The target, a DUF2442 domain-containing protein from Bacteroidota: MSVSNDIAIQNAAYLDGYRISILFNNGKNKIVDFSPFVTNNNKAALSKYKILSNFKKFEIGEGNIVWGKNWDLIFPVYELYQGKIKN

The starting binder, a nanobody of 119 residues: QVQLQESGGGLVQSGGSLRLSCAASRNISDFVLMGWYRQAPGNQRELVASILYRGSTRYVDSVKGRFTISRDIAENTVYLQMNSLNPEDTAVYYCKGETFVGWDLDIYWGKGTQVTVSS

The predicted pose of the binder on its target:
Amino acid sequence: MSVSNDIAIQNAAYLDGYRISILFNNGKNKIVDFSPFVTNNNKAALSKYKILSNFKKFEIGEGNIVWGKNWDLIFPVYELYQGKIKN
Amino acid sequence: QVQLQESGGGLVQSGGSLRLSCAASRNISDFVLMGWYRQAPGNQRELVASILYRGSTRYVDSVKGRFTISRDIAENTVYLQMNSLNPEDTAVYYCKGETFVGWDLDIYWGKGTQVTVSS
């Protein structure tokens, strides 16, 4: 079987506030509000992403949401999706 | 409690090579991100290279083509191969690990290893 069994983010689009619309590789869609992550975390590395212009500069890295020039901040897909892992 | 321990630093002539190792006290597959940072006296600690849990790597421009981050999951170790070293690479090099469970980010640092590049 050559089908990947790992859930991954296929596409992500900024909506408003700290909300991102996410398409998973299994075809499901989800609107995720990242405000609990951004506002409730006391790590210095997250403080700059409270600024919306920085928050909006996310990318998809290995099927996860990543921030920073060199992906120095990652929000792993397994914390966004509770779906069954095939195989 | 997670511990990261660096080794492999030392004195090397310009143009030389070193390989740094970062041994973790827990399974490195548990880290969503691992990376190498460096800090020269009087400067801020800066990112050098990072590796995501699925294996993708990133580098700052100043080290691209010269440094390679890698890992050995069986040995619980992350490496930084440093080639074509120059005096501007002189710094304390730190290993960083990040865990992420239940929307909670935890950040761990090693104690650092000195790299000194002589002209």
């Amino acid at each position: 079987m050559s089908v990947s069994n790992d859930i991954a983010i296929q596409n992500a689009a900024y909506l408003d506030g700290y909300r991102i619309s996410i398409l998973f590789n299994n075809g499901k869609n989800k609107i995720v509000d990242f405000s609990p992550f951004v506002t409730n975390n006391n790590k210095a590395a997250l403080s700059k992403y409270k600024i919306l212009s920085n928050f909006k500069k996310f990318e998809i890295g290995e099927g996860n949401i990543v921030w920073g020039k060199n992906w120095d901040l990652i929000f792993p897909v397994y914390e966004l999706y509770q779906g069954k892992i095939k195989n | 409690q997670v511990q990261l321990q660096e080794s492999g630093g030392g004195l090397v002539q310009s143009g030389g090579s070193l390989r740094l190792s970062c041994a973790a006290s827990r399974n490195i597959s548990d880290f969503v991100l691992m990376g190498w940072y460096r800090q020269a006296p009087g400067n801020q600690r800066e990112l050098v290279a990072s590796i995501l849990y699925r294996g993708s790597t990133r580098y700052v421009d100043s080290v691209k083509g010269r440094f390679t981050i890698s890992r050995d999951i069986a040995e619980n170790t992350v490496y930084l191969q440093m080639n074509s070293l120059n005096p501007e690479d002189t710094a304390v090099y730190y290993c960083k690990g990040e865990t992420f469970v239940g929307w909670d980010l935890d950040i761990y640092w090693g104690k650092g290893t000195q790299v000194t590049v002589s002209s």

The site on the target includes a hydrophobic stretch from Leu73 to Pro76, with Phe37 and Leu46, as well as Trp71 and the charged residues Lys43, Glu62 and Glu79. The nanobody meets it mainly through CDR1, CDR2 and CDR3. Numbering runs sequentially along each chain and follows no antibody scheme. All structures and binding effects here are computed; none is measured. Each mutant is made from the best design so far, called the working design, and compared with it.

What happens with S56L+L105D? The binder's Ser56, in CDR2, hydrogen-bonds to the target's Glu62, while its Leu105, in CDR3, rests against target Leu46 and Leu73. The mutant is predicted to weaken binding sharply. Leu56 touches Glu62 and Trp71 but makes no hydrogen bond, Asp105 finds no lasting partner, and the pose shifts. Losing polar bonds and bringing a charge toward two leucines could both be costly.

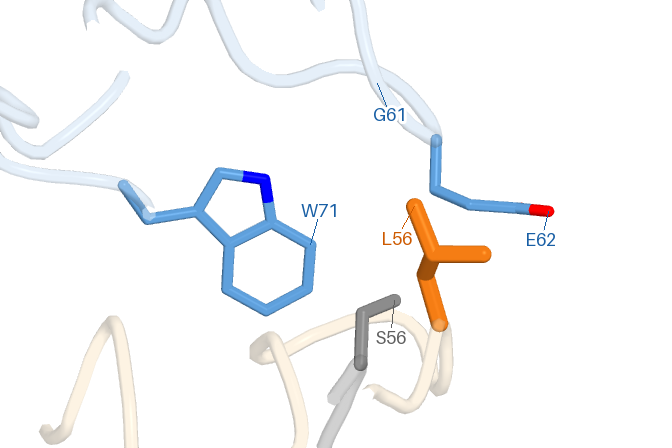
S56L beside target Gly61, Glu62 and Trp71, with the old side chain gray, the new one orange and the target's residues blue. The close-ups each come from a single predicted structure, whose polar contacts are dashed; some don't hold up in repeat predictions, and the text doesn't count them.

How does V32L+R58G+F100P fare? The binder's Val32, in CDR1, touches target Ile74, Arg58 lies against Asn70 and Trp71, and Phe100, in CDR3, sits among Phe37, Phe75, Pro76 and Glu79. The calculation strongly disfavors it and settles on no reliable pose. Proline removes an aromatic ring and constrains the backbone, while glycine removes a whole side chain, but the causes cannot be separated.

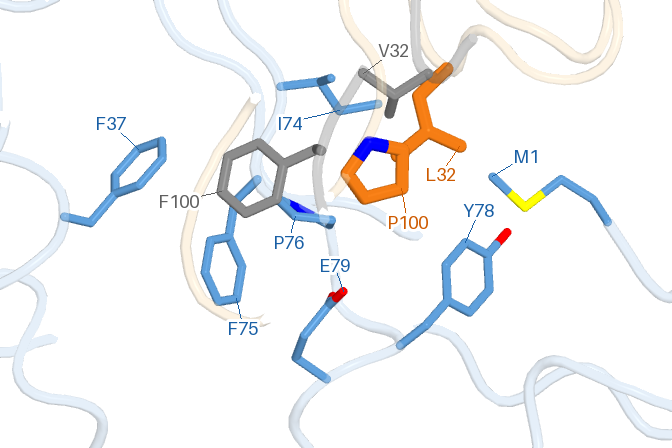
F100P and V32L, with target residues including Phe37, Ile74, Phe75 and Pro76.

And S50G+F100Y? The binder's Ser50 hydrogen-bonds to the backbone of target Asn70, and Phe100, besides its packing, has a backbone bond to Tyr78. This mutant underperforms in silico. Gly50 loses contact, Tyr100 bonds to the Ile74 backbone in place of Tyr78, and CDR2 loses backbone bonds to Glu62. The new bonds may not repay those losses.

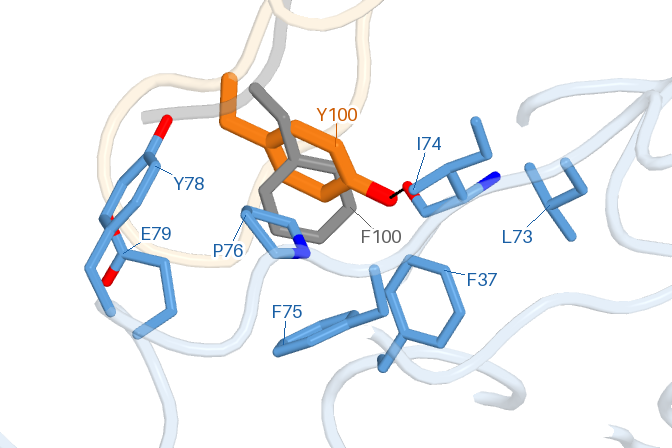
F100Y near target Phe37, Ile74, Phe75, Pro76 and Tyr78.

What about L52Y+S56R, both in CDR2? The binder's Leu52 nestles against target Gly61, Glu62 and Trp71, and Ser56 bonds to Glu62. The pair is predicted to destabilize the complex severely, and no dependable pose emerges. An arginine might be expected to suit a nearby glutamate, but two larger side chains may crowd this spot.

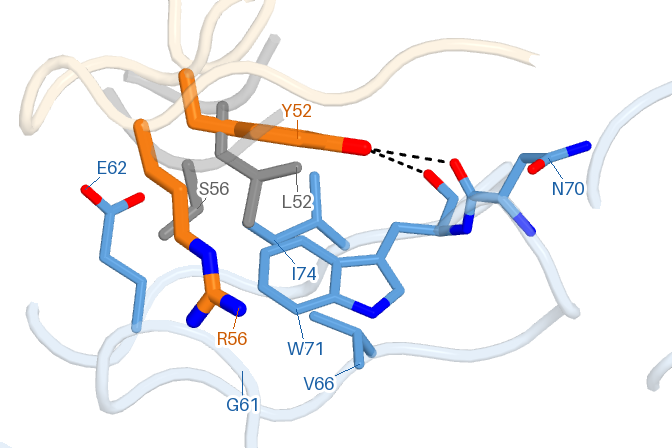
L52Y and S56R, with target residues including Gly61, Glu62 and Trp71.

What does L33R+R54Y do? The binder's Leu33, in CDR1, touches target Asp72 and Ile74, while Arg54, in CDR2, meets Glu62 through packing and a backbone bond. It is predicted to strengthen binding and becomes the working design. Arg33 hydrogen-bonds to the backbone of Trp71 and Asp72, and Tyr54 both touches and bonds to Glu62 and Asn64. The pose shifts, bringing the binder's Tyr53 onto target Pro76 and Val77. Arginine's reach and hydrogen-bond donors plausibly suit backbone carbonyls, though the two mutations share the credit.

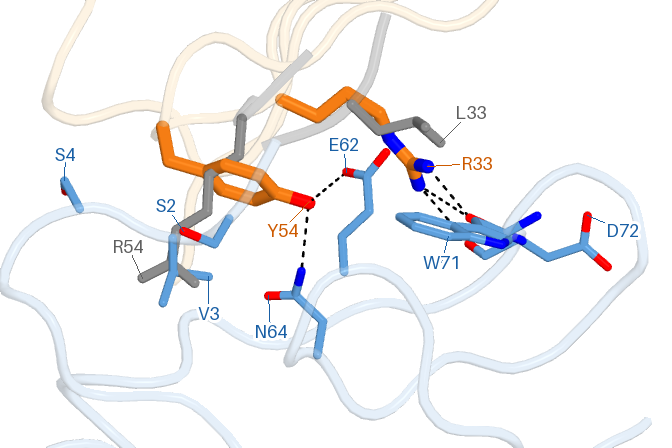
R54Y and L33R, with target residues including Glu62, Asn64, Trp71 and Asp72.

Where does L52F+E98M+L105F lead? In the shifted pose, the binder's Leu52 rests on target Trp71 and Ile74, Glu98 in CDR3 has no consistent partner, and Leu105 makes only a backbone bond to Lys43. The calculation favors this mutant, and all three mutations are carried forward. Phe52 keeps the same partners, Met98 grazes Leu73 and Ile74, and Phe105 spreads across Phe37, Lys43, Ala45, Leu46 and Leu73. Better filling of that largely hydrophobic patch is a likely contribution, although it is not tested alone.

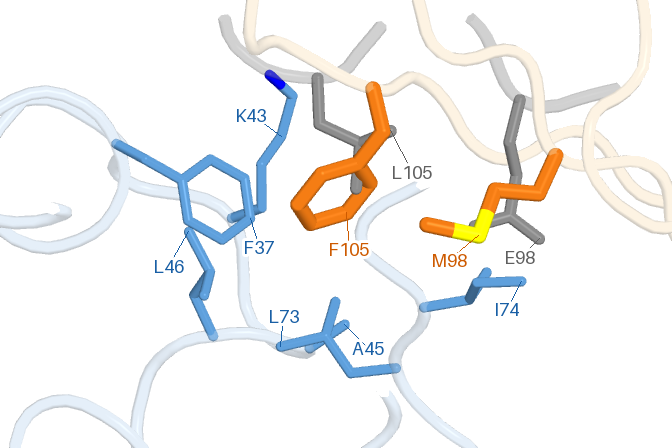
L105F and E98M, with target residues including Phe37, Leu46, Leu73 and Ile74.

Suppose two positions revert, with F52L+Y54R? The binder's Phe52 lies on target Trp71 and Ile74, and Tyr54 touches and bonds to Glu62. Predicted binding is about unchanged, so the working design stands. Leu52 covers the same partners plus Glu62, while Arg54 forms a salt bridge with Asp6 and bonds to the Ile7 backbone. Neither ring seems indispensable, perhaps because the replacements find contacts of similar worth.

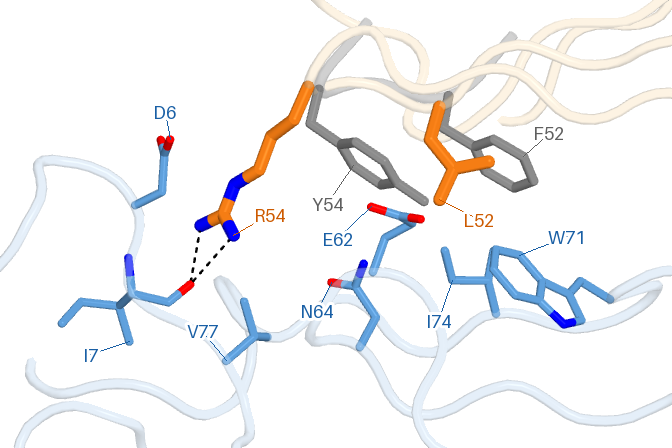
Y54R and F52L, with target residues including Asp6, Ile7, Glu62, Trp71 and Ile74.

What comes of G102D+D104E in CDR3? The binder's Gly102 has a backbone bond to target Glu79, and Asp104 bonds to Asn41 and forms a salt bridge with Lys43. The mutant outperforms in silico and takes over as the working design. Asp102 bonds through its backbone to Asn40, Glu104 only brushes Asn40, Asn41 and Lys43, and the binder's Tyr53 gains contacts with Ile74 and Val77. With a salt bridge lost, the contacts do not readily explain the gain.

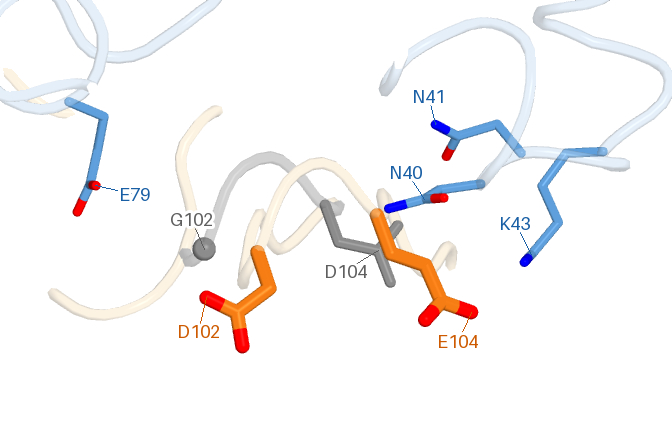
G102D and D104E near target Asn40, Asn41, Lys43 and Glu79.

What if CDR2 takes on charges, with F52R+Y54D? The binder's Phe52 covers target Trp71 and Ile74, and Tyr54 lies against Glu62 and Asn64. The calculation disfavors this heavily and cannot place the nanobody with confidence. Arginine would put a charge on a nonpolar surface and aspartate would face the like charge of Glu62, so either could be responsible.

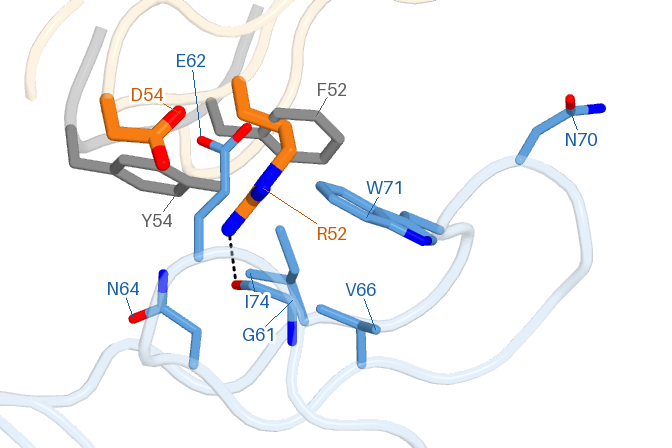
F52R and Y54D, with target residues including Glu62, Asn64, Trp71 and Ile74.

How about the aromatic substitutions F52Y+R58F+W103Y? The binder's Phe52 and Arg58 both touch target Trp71, while Trp103, in CDR3, lies against Phe34, Pro36, Phe37 and Phe75. The prediction is a large weakening of binding, with no trustworthy pose. Tyrosine may cover that hydrophobic cluster less well than the broader tryptophan, but the changes around Trp71 could matter as much.

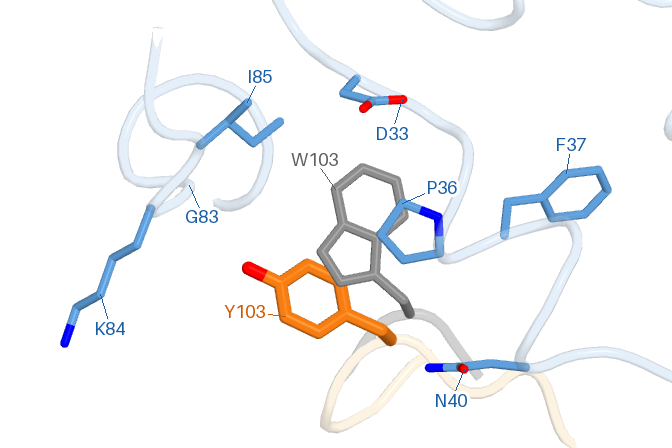
W103Y, laid onto the earlier design's pose, with target residues including Pro36, Phe37 and Asn40.

What follows from F100Y+F105Q? The binder's Phe100 contacts target Phe75, Pro76 and Glu79, and Phe105 is surrounded by Phe37, Leu46, Leu73 and Phe75. The mutant is predicted to destabilize the complex. Tyr100 again bonds to the Ile74 backbone, while Gln105 keeps only Leu46 from its hydrophobic neighbors. A polar amide is probably a poor substitute for a ring there, though Tyr100 also appears in an earlier disfavored mutant.

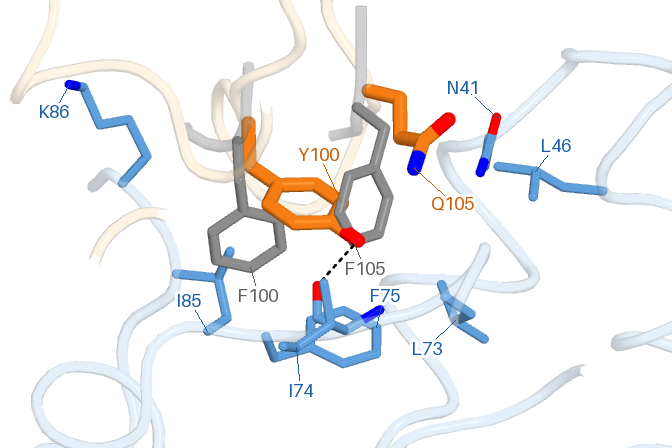
F105Q and F100Y, with target residues including Leu46, Leu73, Ile74 and Phe75.

Consider F52Y+Y54E: what would it do? The binder's Phe52 sits on target Trp71 and Ile74, and Tyr54 hydrogen-bonds to Glu62. It underperforms by a wide margin in silico. Tyr52 keeps its packing and adds bonds to the backbone of Asn70 and Trp71, but Glu54 bonds only to Asn64, and the binder's Ser56 loses its bond to Glu62. Repulsion from Glu62 is plausible. So is a cost of burying the hydroxyl, since every mutant with Tyr52 fares poorly.

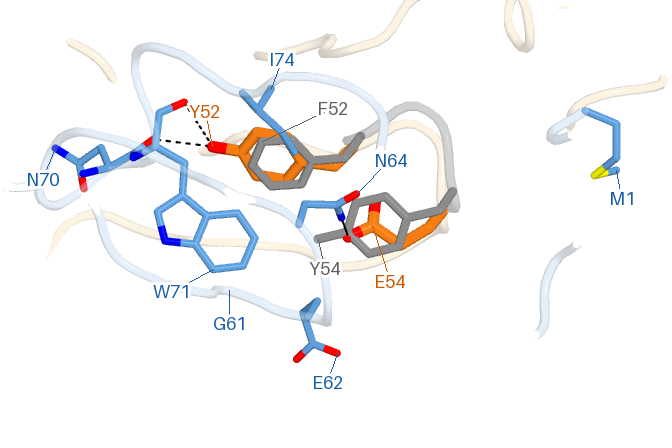
Y54E and F52Y, with target residues including Glu62, Asn64, Asn70 and Trp71.

What is the effect of D102E+F105M? The binder's Asp102 has its backbone bond to target Asn40, and Phe105 occupies the patch around Phe37 and Leu73. The calculation disfavors the pair. Glu102 bonds through its backbone to Glu79 instead, and Met105 reaches only Lys43 and Leu46. Methionine is hydrophobic, but its flexible chain seems to fill this space less fully than a ring.

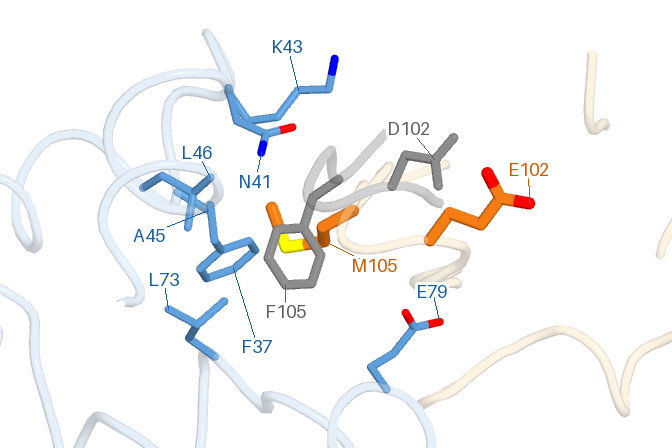
F105M and D102E, with target residues including Phe37, Lys43, Leu46, Leu73 and Glu79.

How does R58S+F105Y compare? The binder's Arg58 leans on target Trp71, and Phe105 contacts Phe37, Leu46, Leu73 and Phe75. This mutant is predicted to weaken binding. Tyr105 retains all those partners and adds hydrogen bonds, including one to the Ile74 backbone, whereas Ser58 loses touch with the target. Uncovering Trp71 is the more visible loss, although burying a hydroxyl may also carry a penalty.

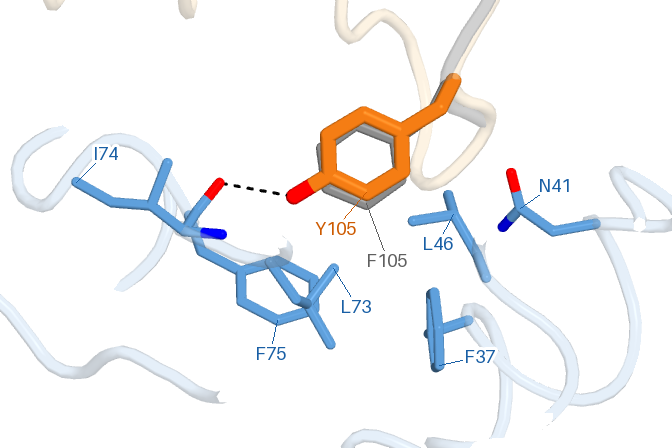
F105Y near target Phe37, Asn41, Leu46, Leu73, Ile74 and Phe75.

And what of V32F+F100N+D106E? The binder's Val32 touches target Ile74 and Pro76, Phe100 rests on Phe75 and Pro76, and Asp106, in CDR3, forms a salt bridge with Lys43. The calculation strongly disfavors the combination and yields no convincing pose. Phe32 may be too bulky and Asn100 too small and polar, while Glu106 keeps the charge but changes its reach.

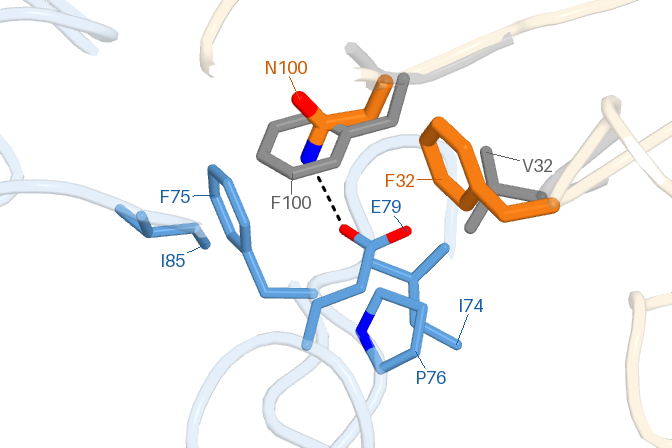
V32F and F100N, with target residues including Ile74, Phe75, Pro76 and Glu79.

What happens with F52I+S56R+R58N? The binder's Phe52 lies on target Trp71 and Ile74, Ser56 bonds to Glu62, and Arg58 touches Trp71. A large destabilization of the complex is predicted. Ile52 keeps both partners and Arg56 gains a salt bridge with Glu62, while Asn58 makes no stable contact. The loss at position 58 may contribute, but the contacts do not account for so steep a fall.

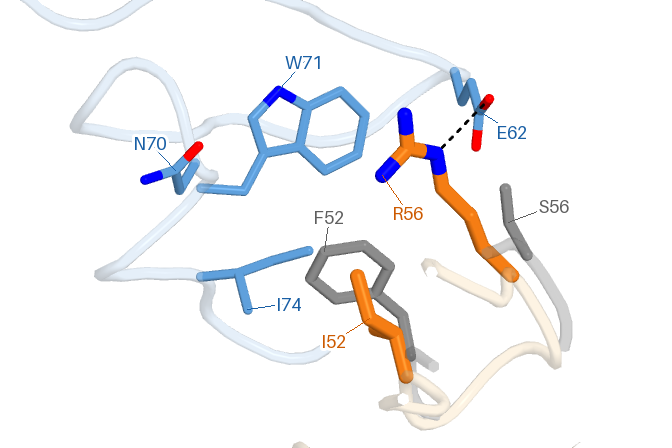
F52I and S56R near target Glu62, Asn70, Trp71 and Ile74.

What does Y53N+Y54N+D106H bring? The binder's Tyr53 contacts target Asn64, Ile74, Pro76 and the Val77 backbone, Tyr54 meets Glu62 and Asn64, and Asp106 pairs with Lys43. The mutant greatly underperforms in silico, and its pose is uncertain. Asparagine can hydrogen-bond but probably lacks the reach and surface of the tyrosines, and histidine removes the negative charge opposite Lys43.

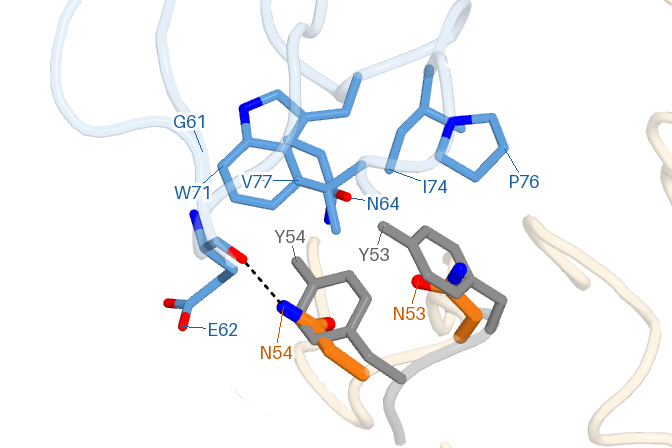
Y53N and Y54N, with target residues including Glu62, Asn64, Ile74, Pro76 and Val77.

The best design overall carries L33R+L52F+R54Y+E98M+G102D+D104E+L105F. It is predicted to bind far better than the starting nanobody, with a confidently modelled interface.

Its sequence is: QVQLQESGGGLVQSGGSLRLSCAASRNISDFVRMGWYRQAPGNQRELVASIFYYGSTRYVDSVKGRFTISRDIAENTVYLQMNSLNPEDTAVYYCKGMTFVDWEFDIYWGKGTQVTVSS

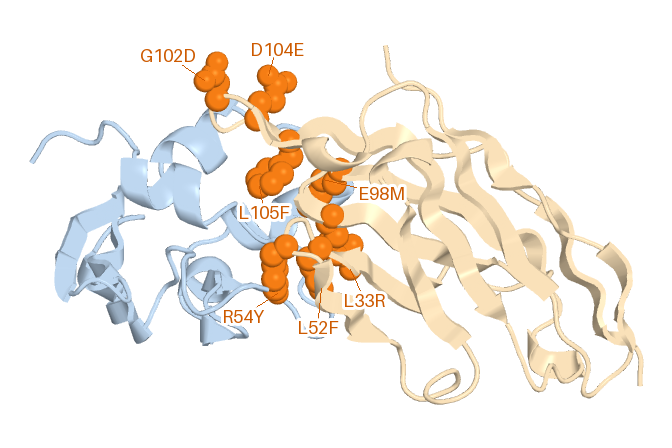
The whole final complex, with the target pale blue, the binder pale orange and the side chains that differ from the start as orange spheres.

So what does this target want from a binder? The predictions favor large hydrophobic rings in CDR3, with Phe100, Trp103 and Phe105 covering the target's Phe37, Phe75 and their neighbors. They favor a compact Val32 against target Ile74, Arg33 reaching the backbone of Asn70 and Trp71, and Asp106 opposite Lys43. Asp102 and Glu104 are favored together, for unclear reasons.

In CDR2, the predictions favor phenylalanine or leucine at 52 and the long Arg58 against target Trp71, Tyr53 spanning Asn64 to Val77, tyrosine or arginine at 54, and a small Ser56 bonding to Glu62.

The calculation disfavors mutants with an acid at 54, tyrosine or arginine at 52, bulk at 56, a short side chain at 58, or replacements for the CDR3 rings. Because mutations always come in groups, these preferences are inferences. Across them, an added hydrogen bond or salt bridge is no guarantee of better predicted binding, especially when packing is lost elsewhere.